Heavy-chain and light-chain replacements on an antibody Fv against an archaeal ribonuclease P protein

The target is ribonuclease P protein component 2 from Archaea, possibly a single domain of it. It is a protein subunit of the enzyme that trims the leading end off precursor tRNAs.

Target sequence: MILPSSRHKKRYIYFEVISDEKVFKDEVKKGIYDTALRFLGEDGFSKAGIQIVNDNIIRVDSQYKDTMIAVLSLVRRIGEKQIVINTLKTSGSIKKLAKNEVLKKDGKRFSQ

The site combines a strand, Tyr14 to Ile18, with the loop that follows it and the start of a helix at Lys25. Target residues Leu88, Asp55, Asn56, Lys81, Glu101 and Leu103 lie around it. Greasy side chains such as Ile18 and Phe24 sit close to acids (Glu16, Asp20, Glu21) and to bases (Lys22, Lys25), so a binder meets both oily and charged surface within a short distance.

The binder is an antibody Fv, numbered sequentially along each chain rather than by an antibody scheme. Everything here, structures and outcomes alike, comes from computation; nothing has been measured in an assay.

Starting design: VH: QVQLQESGPGLVAPSQSLSITCTVSGFSLTSAYDNWVRQPPGKGLEWLGMIYLFGTTRYNSALKSRLSISKDNSKSQVFLKMNSLHTDDTARYYCAREYDDDPMYWGQGTTLTVSS VL: DIVLTQSPASLSASVGETVTITCRASGNVKKYVAWYQQKQGKSPQLLVYSTSKLADGVPSRFSGSGSGTQYSLKINSLQPEDFGSYYCQHLKKAPYTFGGGTKLEIK

In silico complex, binder last:
């Protein structure tokens, strides 16, 4: 028996879309929802509590976090455009998602 | 209200390196992609590159070997580095943050002069 | 890389006239085109995005159109505050190059 509190917790998934061609945010949103519906079915989709809360953050019920990361990895094309969705961080809080280090080009840290 | 402010060295000798910082204020928790653009005196705009939320970059093809863009999200800062400066790199350098998929919020720019 | 050829390079017109600035791309940019206004000594400001959508606060006398490789910015009933430089930019695929610019002078 799963405790009610663990079933209702939310997780936030930071993602970004990498593509050679421009893909508009509305197209990304539609592609993610369509893929999620296809792989979860209507019942699973409804239970997952999927909400794109901004351009780069998805909120889901915590039980579906790993499933949603898998769904995102399956979004490989929007229309004729090839894409990759990177899922870089997850958190129980939207505020905890943005942290820290200057990201490096080629693995070397730049000084300020 | 999003505001951007560029800061850099002003004057640099040829063959040296440039480092410019863009500080972003008035933010949303939702991140946007940041662009670097330069404008030589009396000339047009030249796109230099951009950085995605988590550090993936795209660069101007002609300048790619000399450019590096990075960011520190905890400080709301974006950095432009350019090596092996020429006098032709003299320009005003802007950072610009996207809104609705296009650069909407521009800083005032900072002038770089490359001279002996 | 997609090159944008912007014309004319300079243009003189009177207040009240209608002007059109064109931007031709070396490849299909699928309507991912933006237009910017830059007044002397100021930063560029977004006018039009996605070919024809006006940025917030831009007067309706500005309009954008086009498809494929051919795009235009039209300014109806030119006002004194419209002088300055205008740039197109494509956002189809990096590098996101700009056109060479059009300097608009009011007679």
């Amino acid at each position: 028996m799963i405790l009610p509190s663990s079933r209702h917790k939310k997780r936030y998934i930071y993602f970004e879309v990498i593509s050679d061609e421009k893909v508009f945010k509305d197209e990304v949103k539609k592609g993610i929802y369509d893929t999620a519906l296809r792989f979860l079915g209507e019942d699973g989709f409804s239970k997952a509590g999927i909400q794109i809360v901004n351009d780069n953050i998805i909120r889901v019920d915590s039980q579906y976090k790993d499933t949603m990361i898998a769904v995102l990895s399956l979004v490989r094309r929007i229309g004729e455009k090839q894409i990759v969705i990177n899922t870089l961080k997850t958190s129980g809080s939207i505020k905890k998602l943005a942290k820290n280090e200057v990201l490096k080009k080629d693995g070397k840290r730049f000084s300020q | 209200q999003v505001q951007l402010q560029e800061s850099g060295p002003g004057l640099v000798a040829p063959s040296q390196s440039l480092s410019i910082t863009c500080t972003v204020s008035g933010f949303s928790l939702t991140s946007a992609y940041d662009n670097w653009v330069r404008q030589p005196p009396g000339k047009g705009l030249e796109w230099l590159g951009m950085i995605y939320l988590f550090g993936t970059t795209r660069y101007n093809s002609a300048l790619k070997s000399r450019l590096s863009i990075s960011k520190d999200n905890s400080k709301s800062q974006v950095f432009l580095k350019m090596n092996s400066l020429h006098t032709d790199d003299t320009a005003r350098y802007y950072c610009a943050r996207e809104y609705d998929d296009d650069p909407m919020y521009w800083g005032q720019g900072t002038t770089l002069t490359v001279s002996s | 890389d997609i090159v944008l050829t912007q014309s004319p390079a300079s243009l003189s017109a009177s207040v009240g006239e209608t002007v059109t600035i064109t931007c031709r791309a070396s490849g299909n940019v699928k309507k991912y085109v933006a237009w910017y206004q830059q007044k002397q000594g100021k930063s560029p400001q977004l006018l039009v995005y996605s070919t024809s959508k006006l940025a917030d606060g831009v007067p309706s006398r500005f309009s954008g159109s086009g498809s494929g490789t051919q795009y235009s910015l039209k300014i109806n009933s030119l006002q004194p505050e419209d002088f300055g430089s205008y740039y197109c930019q494509h956002l189809k695929k990096a590098p996101y190059t700009f056109g060479g610019g059009t300097k608009l002078e009011i007679k």

In the starting model, heavy-chain Tyr52, Leu53, Phe54 and Thr56 in CDR-H2 cover the target's strand. Heavy-chain Asp101 in CDR-H3 lies by Lys22, Phe24 and Lys25, while light-chain Lys30 and Lys92 form salt bridges with Glu21. This design is the first reference.

Trial 1 combines three replacements: heavy-chain Y33F in CDR-H1, heavy-chain Y59A in CDR-H2 and light-chain S50D in CDR-L2. Together they are predicted to diminish binding, so the reference stays. Neither heavy-chain tyrosine has a steady target contact beforehand, and Ser50 only grazes the target's Phe24. The variant has no reliable modelled pose, so its contacts can't explain the drop, and no one replacement can be blamed.

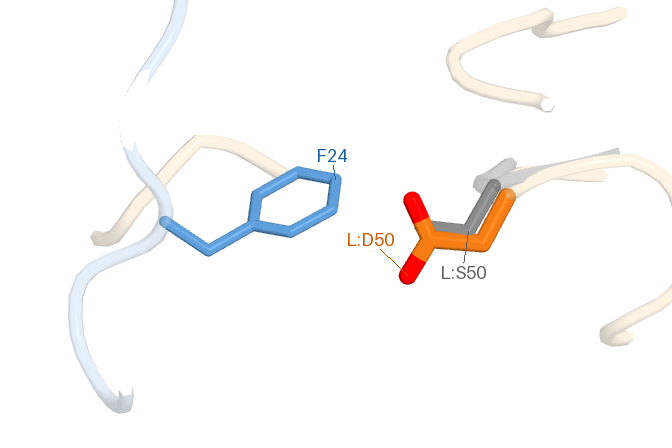
Light-chain S50D near target Phe24, with the old side chain gray, the new one orange and the target blue, the variant being laid onto the earlier design's pose. These views use one predicted model apiece and draw its polar contacts as dashes; the discussion ignores those that don't recur across predictions.

Trial 2 is heavy-chain R58I, in CDR-H2. The variant scores below the reference in the prediction and is dropped. Arg58 brushes the target's Ile18 and Ser19 before the change; afterwards there is no dependable pose to read. A plausible reason is the loss of a positive charge close to the acidic Asp20 and Glu21.

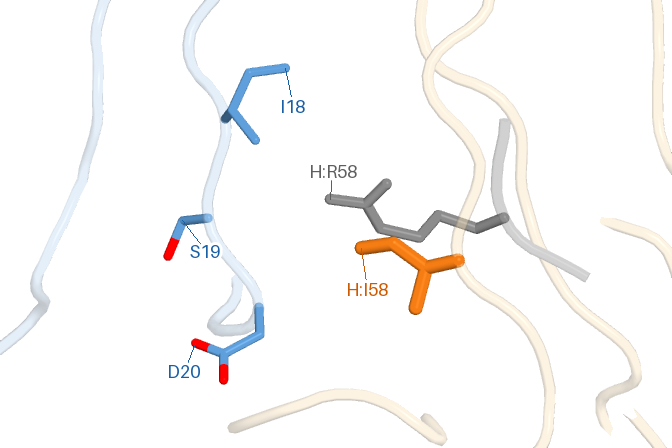
Heavy-chain R58I beside target residues Ile18, Ser19 and Asp20.

Trial 3 is heavy-chain G55I, also in CDR-H2, and it is disfavored by the calculation. The reference is unchanged. Gly55 makes no steady contact, and the model gives no trustworthy pose for Ile55. Perhaps a bulky side chain fits poorly where glycine has none, but that is inferred from size alone.

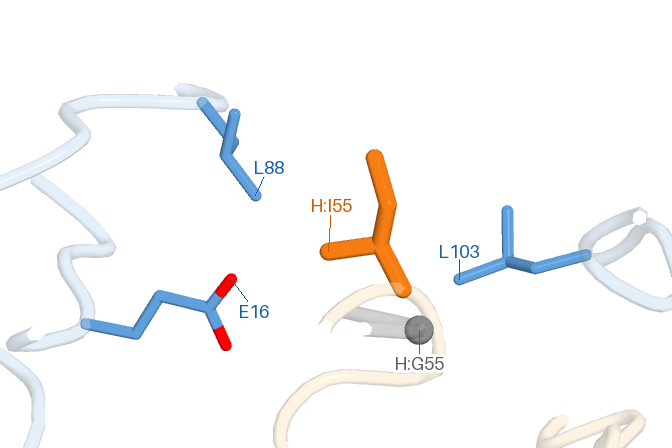
Heavy-chain G55I, laid onto the earlier design's pose, with target residues Glu16, Leu88 and Leu103.

Trial 4 makes three heavy-chain replacements at once: S28H and D34V in CDR-H1, and Y52F in CDR-H2. The trio is predicted to boost binding by a large margin, and all three are carried forward in a new reference. Position 28 goes from no steady contact to packing against the target's Lys104. Position 34 has no steady contact before or after. Phe52 keeps Tyr52's packing on Ile18 but gives up Glu16, which may suit a ring that has lost its polar hydroxyl. The pose shifts too: heavy-chain Thr30 gains a backbone hydrogen bond to Tyr14, Tyr99 gains a hydrogen bond to Asp55, and Leu53 moves from Tyr14 to Glu16. The gain belongs to the set, since nothing separates its members.

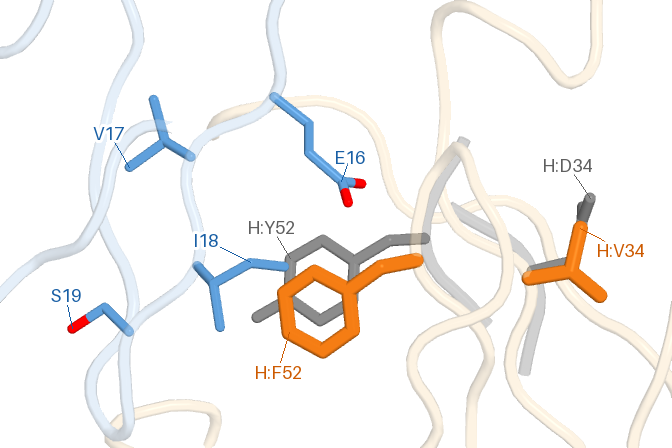
Heavy-chain Y52F and D34V near target residues Glu16, Val17, Ile18 and Ser19, with the old binder laid onto the new pose.

Trial 5 is light-chain L91W, in CDR-L3. Predicted affinity is lower, and Leu91 stays. Both side chains do no more than graze the target's Lys22, and the shifted pose even gains a backbone-to-backbone hydrogen bond between light-chain Ala94 and Asp20. The contacts therefore don't account for the loss; the extra bulk of tryptophan is only a possible cause.

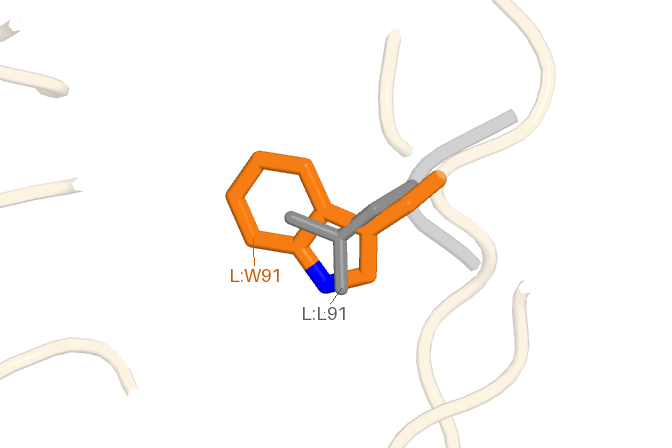
Light-chain L91W, with the old binder laid onto the new pose and no target residue close enough to be drawn.

Trial 6 is light-chain K92V, in CDR-L3. It is predicted to diminish binding severely, so Lys92 is kept. In the reference, Lys92 lies against the target's Glu21 and shares a backbone-to-backbone hydrogen bond with Lys22. Val92 loses both and just skims Lys22. The likely reason is that valine, short and uncharged, has nothing to offer an acidic neighbor.

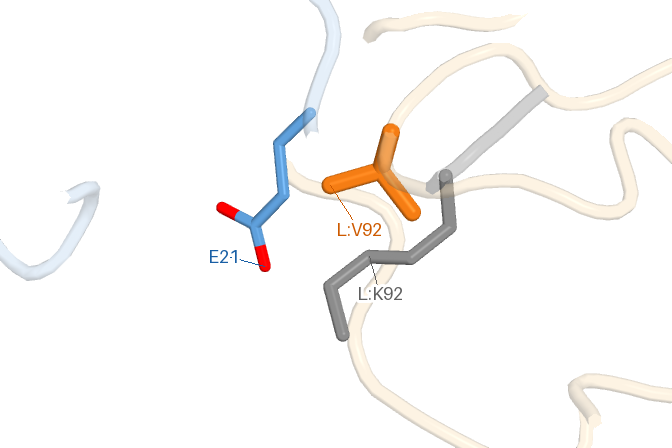
Light-chain K92V beside target residue Glu21.

Trial 7 is heavy-chain D102T, in CDR-H3. The variant scores far below the reference in the computed ranking, and Asp102 remains. Neither residue has a steady target contact, so any effect is probably indirect. Elsewhere the pose shifts: heavy-chain Phe52 no longer packs on Ile18, and Leu53 loses both its packing and its backbone hydrogen bond at Glu16. Light-chain Tyr96 gains packing on Lys22. Why this replacement would disturb CDR-H2 isn't shown.

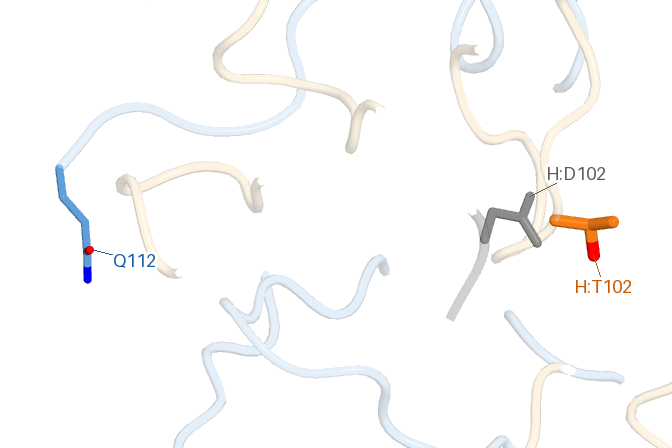
Heavy-chain D102T, with target residue Gln112 drawn.

Trial 8 joins three heavy-chain replacements: F54Y in CDR-H2, with D100Y and D101M in CDR-H3. The calculation strongly disfavors the combination, and the reference holds. Before the change, Phe54 packs on Tyr14, Glu16 and Leu88. Asp100 reaches Lys22 through its backbone and the backbone of Lys25 through its side chain. In a different pose, Tyr54 moves to Ile18 and Asp20, Tyr100 spreads over Val17, Val23, Lys25, Val28 and Asp55, and Met101 covers Lys22 and Phe24. Removing two negative charges beside two lysines could well hurt, though the three changes can't be told apart.

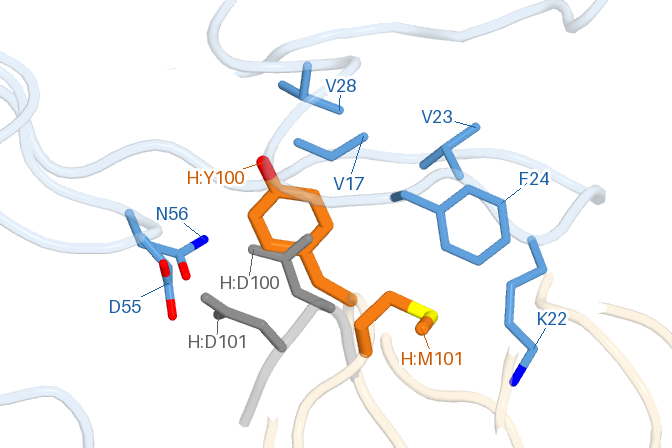
Heavy-chain D100Y and D101M among target residues including Lys22, Phe24 and Asp55, with the old binder laid onto the new pose.

Trial 9 is light-chain A94L, in CDR-L3. Predicted affinity is higher, and Leu94 joins the reference. Ala94 merely touches the target's Asp20, whereas Leu94 packs against it and forms a backbone-to-backbone hydrogen bond with it. Heavy-chain Tyr33 also gains a side-chain hydrogen bond to the backbone of Val17. The larger side chain probably helps by covering more surface.

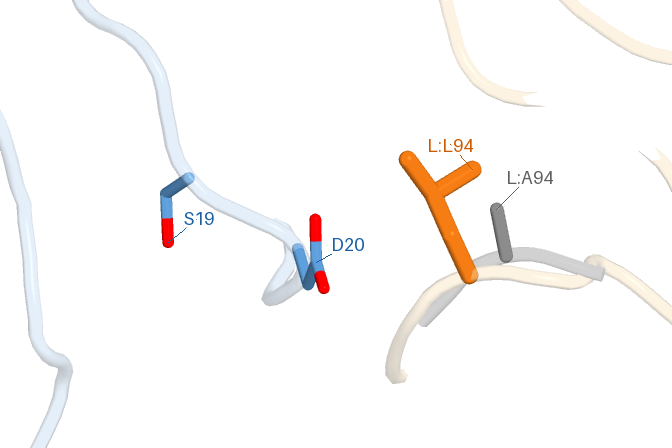
Light-chain A94L beside target residues Ser19 and Asp20.

Trial 10 is heavy-chain F54G, in CDR-H2. It is favored by the calculation, and Gly54 enters the reference. On contacts alone this is surprising: Phe54 packs on Tyr14, Phe15, Glu16, Asn86, Thr87 and Leu88, and all of that goes. What survives is the backbone hydrogen bond to Glu16, which needs no side chain. The pose shifts, but the listed contacts don't explain the gain.

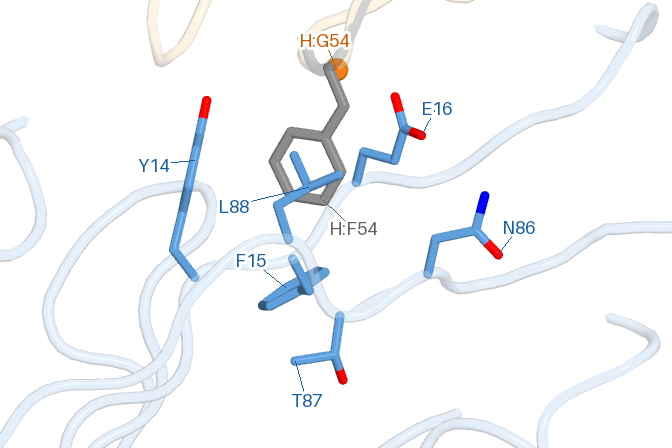
Heavy-chain F54G near target residues Tyr14, Phe15, Glu16, Asn86, Thr87 and Leu88.

Trial 11 is heavy-chain D100N, in CDR-H3. Predicted binding is about level with the reference, which keeps Asp100. Asn100 retains every contact: the backbone hydrogen bond to Lys22, the side-chain hydrogen bond to the backbone of Lys25, and packing on Lys25. Asparagine is polar and close to aspartate in size, which probably explains the tie. In a slightly moved pose, heavy-chain His28 packs on Lys104.

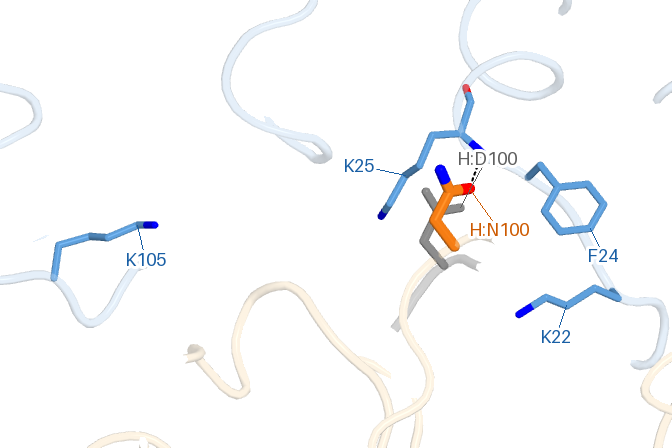
Heavy-chain D100N with target residues Lys22, Phe24, Lys25 and Lys105.

Trial 12 is light-chain K92R, back in CDR-L3. The calculation sees no real difference, and Lys92 stays. Both residues make a salt bridge with the target's Glu21 and a backbone-to-backbone hydrogen bond with Lys22. The shared positive charge is the simplest explanation.

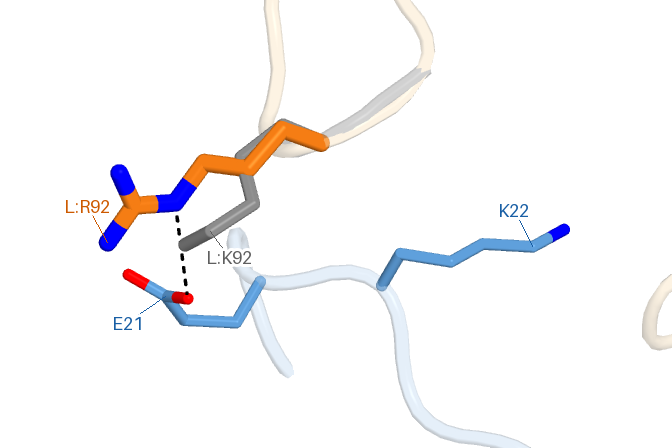
Light-chain K92R with target residues Glu21 and Lys22, the old binder laid onto the new pose.

Trial 13 is heavy-chain T56N, in CDR-H2. It neither boosts nor diminishes predicted binding appreciably, and Thr56 is retained. Threonine and asparagine both pack on the target's Ile18. Two modest, uncharged side chains seem to serve equally well here.

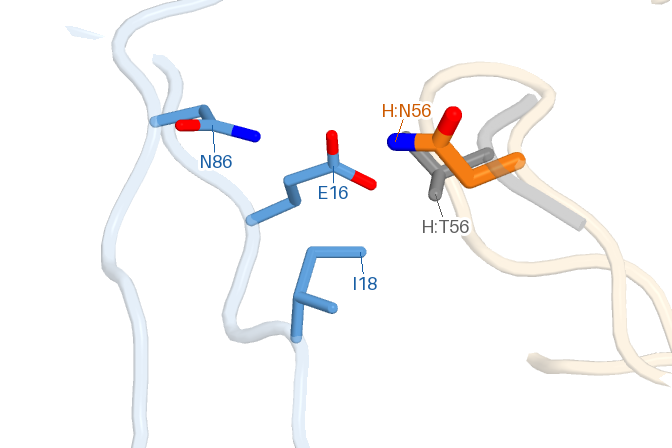
Heavy-chain T56N near target residues Glu16, Ile18 and Asn86.

Trial 14 is heavy-chain Y33F, in CDR-H1, now tested by itself. Predicted affinity is essentially unchanged, and Tyr33 remains. Phenylalanine lacks the hydroxyl, so the side-chain hydrogen bond to the backbone of Val17 disappears and only a glancing touch is left. In the shifted pose, heavy-chain Thr30 packs on Glu101 and gains a side-chain hydrogen bond to the backbone of Val102, while His28 loses its packing on Glu101. These gains may offset the losses.

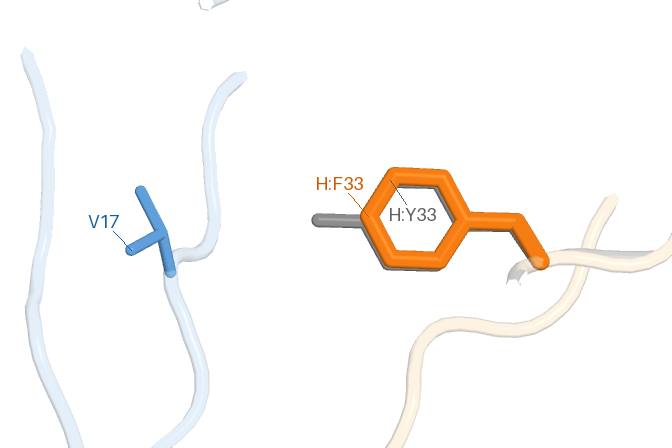
Heavy-chain Y33F beside target residue Val17.

Trial 15 is heavy-chain D100F, in CDR-H3. It scores below the reference in the prediction, so Asp100 stays. Phe100 keeps the backbone hydrogen bond to Lys22 and packs on Val23, Lys25 and Asp55, but the side-chain hydrogen bond to the backbone of Lys25 is gone. New contacts appear elsewhere, including a salt bridge from heavy-chain Asp102 to Lys25, without rescuing the score. An oily ring probably can't replace a polar group here.

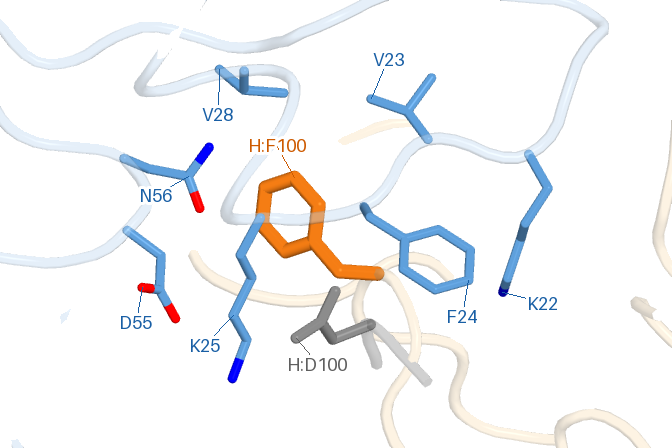
Heavy-chain D100F among target residues including Lys22, Val23, Lys25 and Asp55.

Trial 16 is heavy-chain D100M, at the same position. Predicted affinity is much lower, and the reference again stands. Met100 packs on Val17, Val23 and Lys25 and keeps the backbone hydrogen bond to Lys22, but it too loses the side-chain one to Lys25. Heavy-chain Asp101 and Asp102 pick up new links to Lys25, while Thr30 loses Tyr14 and Tyr99 loses its hydrogen bond to Asp55. Greasy contact again looks like a poor trade for polarity.

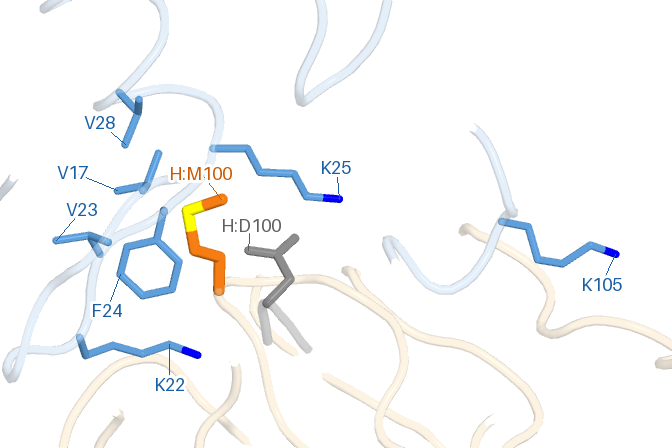
Heavy-chain D100M among target residues including Val17, Lys22, Val23 and Lys25.

Trial 17 is light-chain K93R, in CDR-L3. The prediction puts it on a par with the reference, and Lys93 is kept. Lysine and arginine both pack on the target's Glu21, as their common positive charge would suggest. Heavy-chain Tyr99 loses its packing on Asp55 in the shifted pose, with no visible cost.

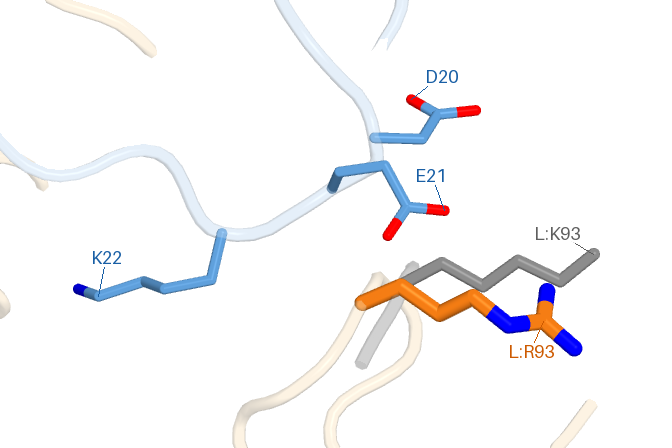
Light-chain K93R near target residues Asp20, Glu21 and Lys22.

The overall best is therefore the reference set in trial 10. It carries heavy-chain S28H, D34V, Y52F and F54G plus light-chain A94L, and is predicted to bind far better than the starting design.

Final design: VH: QVQLQESGPGLVAPSQSLSITCTVSGFHLTSAYVNWVRQPPGKGLEWLGMIFLGGTTRYNSALKSRLSISKDNSKSQVFLKMNSLHTDDTARYYCAREYDDDPMYWGQGTTLTVSS VL: DIVLTQSPASLSASVGETVTITCRASGNVKKYVAWYQQKQGKSPQLLVYSTSKLADGVPSRFSGSGSGTQYSLKINSLQPEDFGSYYCQHLKKLPYTFGGGTKLEIK

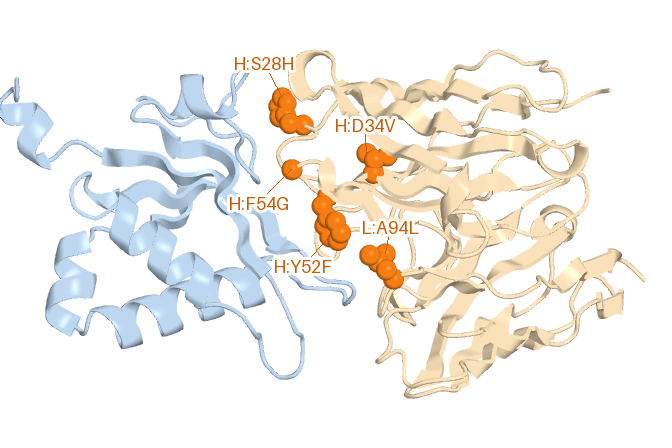
The whole final complex, with the target pale blue, the binder pale orange and the side chains that differ from the start shown as orange spheres.

What does this target want from a binder? On the light chain, the predictions favor a positive charge facing Glu21. Lysine and arginine are interchangeable at 92 and at 93, while valine at 92 is heavily penalized. Position 94 prefers leucine to alanine against Asp20, and tryptophan at 91 is best avoided.

In CDR-H3, position 100 needs a small polar side chain by Lys25: aspartate and asparagine tie, while phenylalanine and methionine lose despite their added packing. Tyrosine there also fares badly, but only in company with other changes. Keep Asp102, even though its importance isn't explained by a steady contact in the reference where it was tested.

In CDR-H2, keep Arg58, which forms a salt bridge with Asp20 in the final model; isoleucine is disfavored there. Glycine is preferred to phenylalanine at 54 and to isoleucine at 55, so bulk at this turn looks unhelpful. Threonine or asparagine at 56 can cover Ile18. Phe52 covers it too, but its benefit can't be separated from that of His28 and Val34. At position 33 in CDR-H1, tyrosine and phenylalanine score alike. The broader caution is that more packing doesn't reliably mean a better prediction on this surface: matching its charges and polar backbone seems to matter more.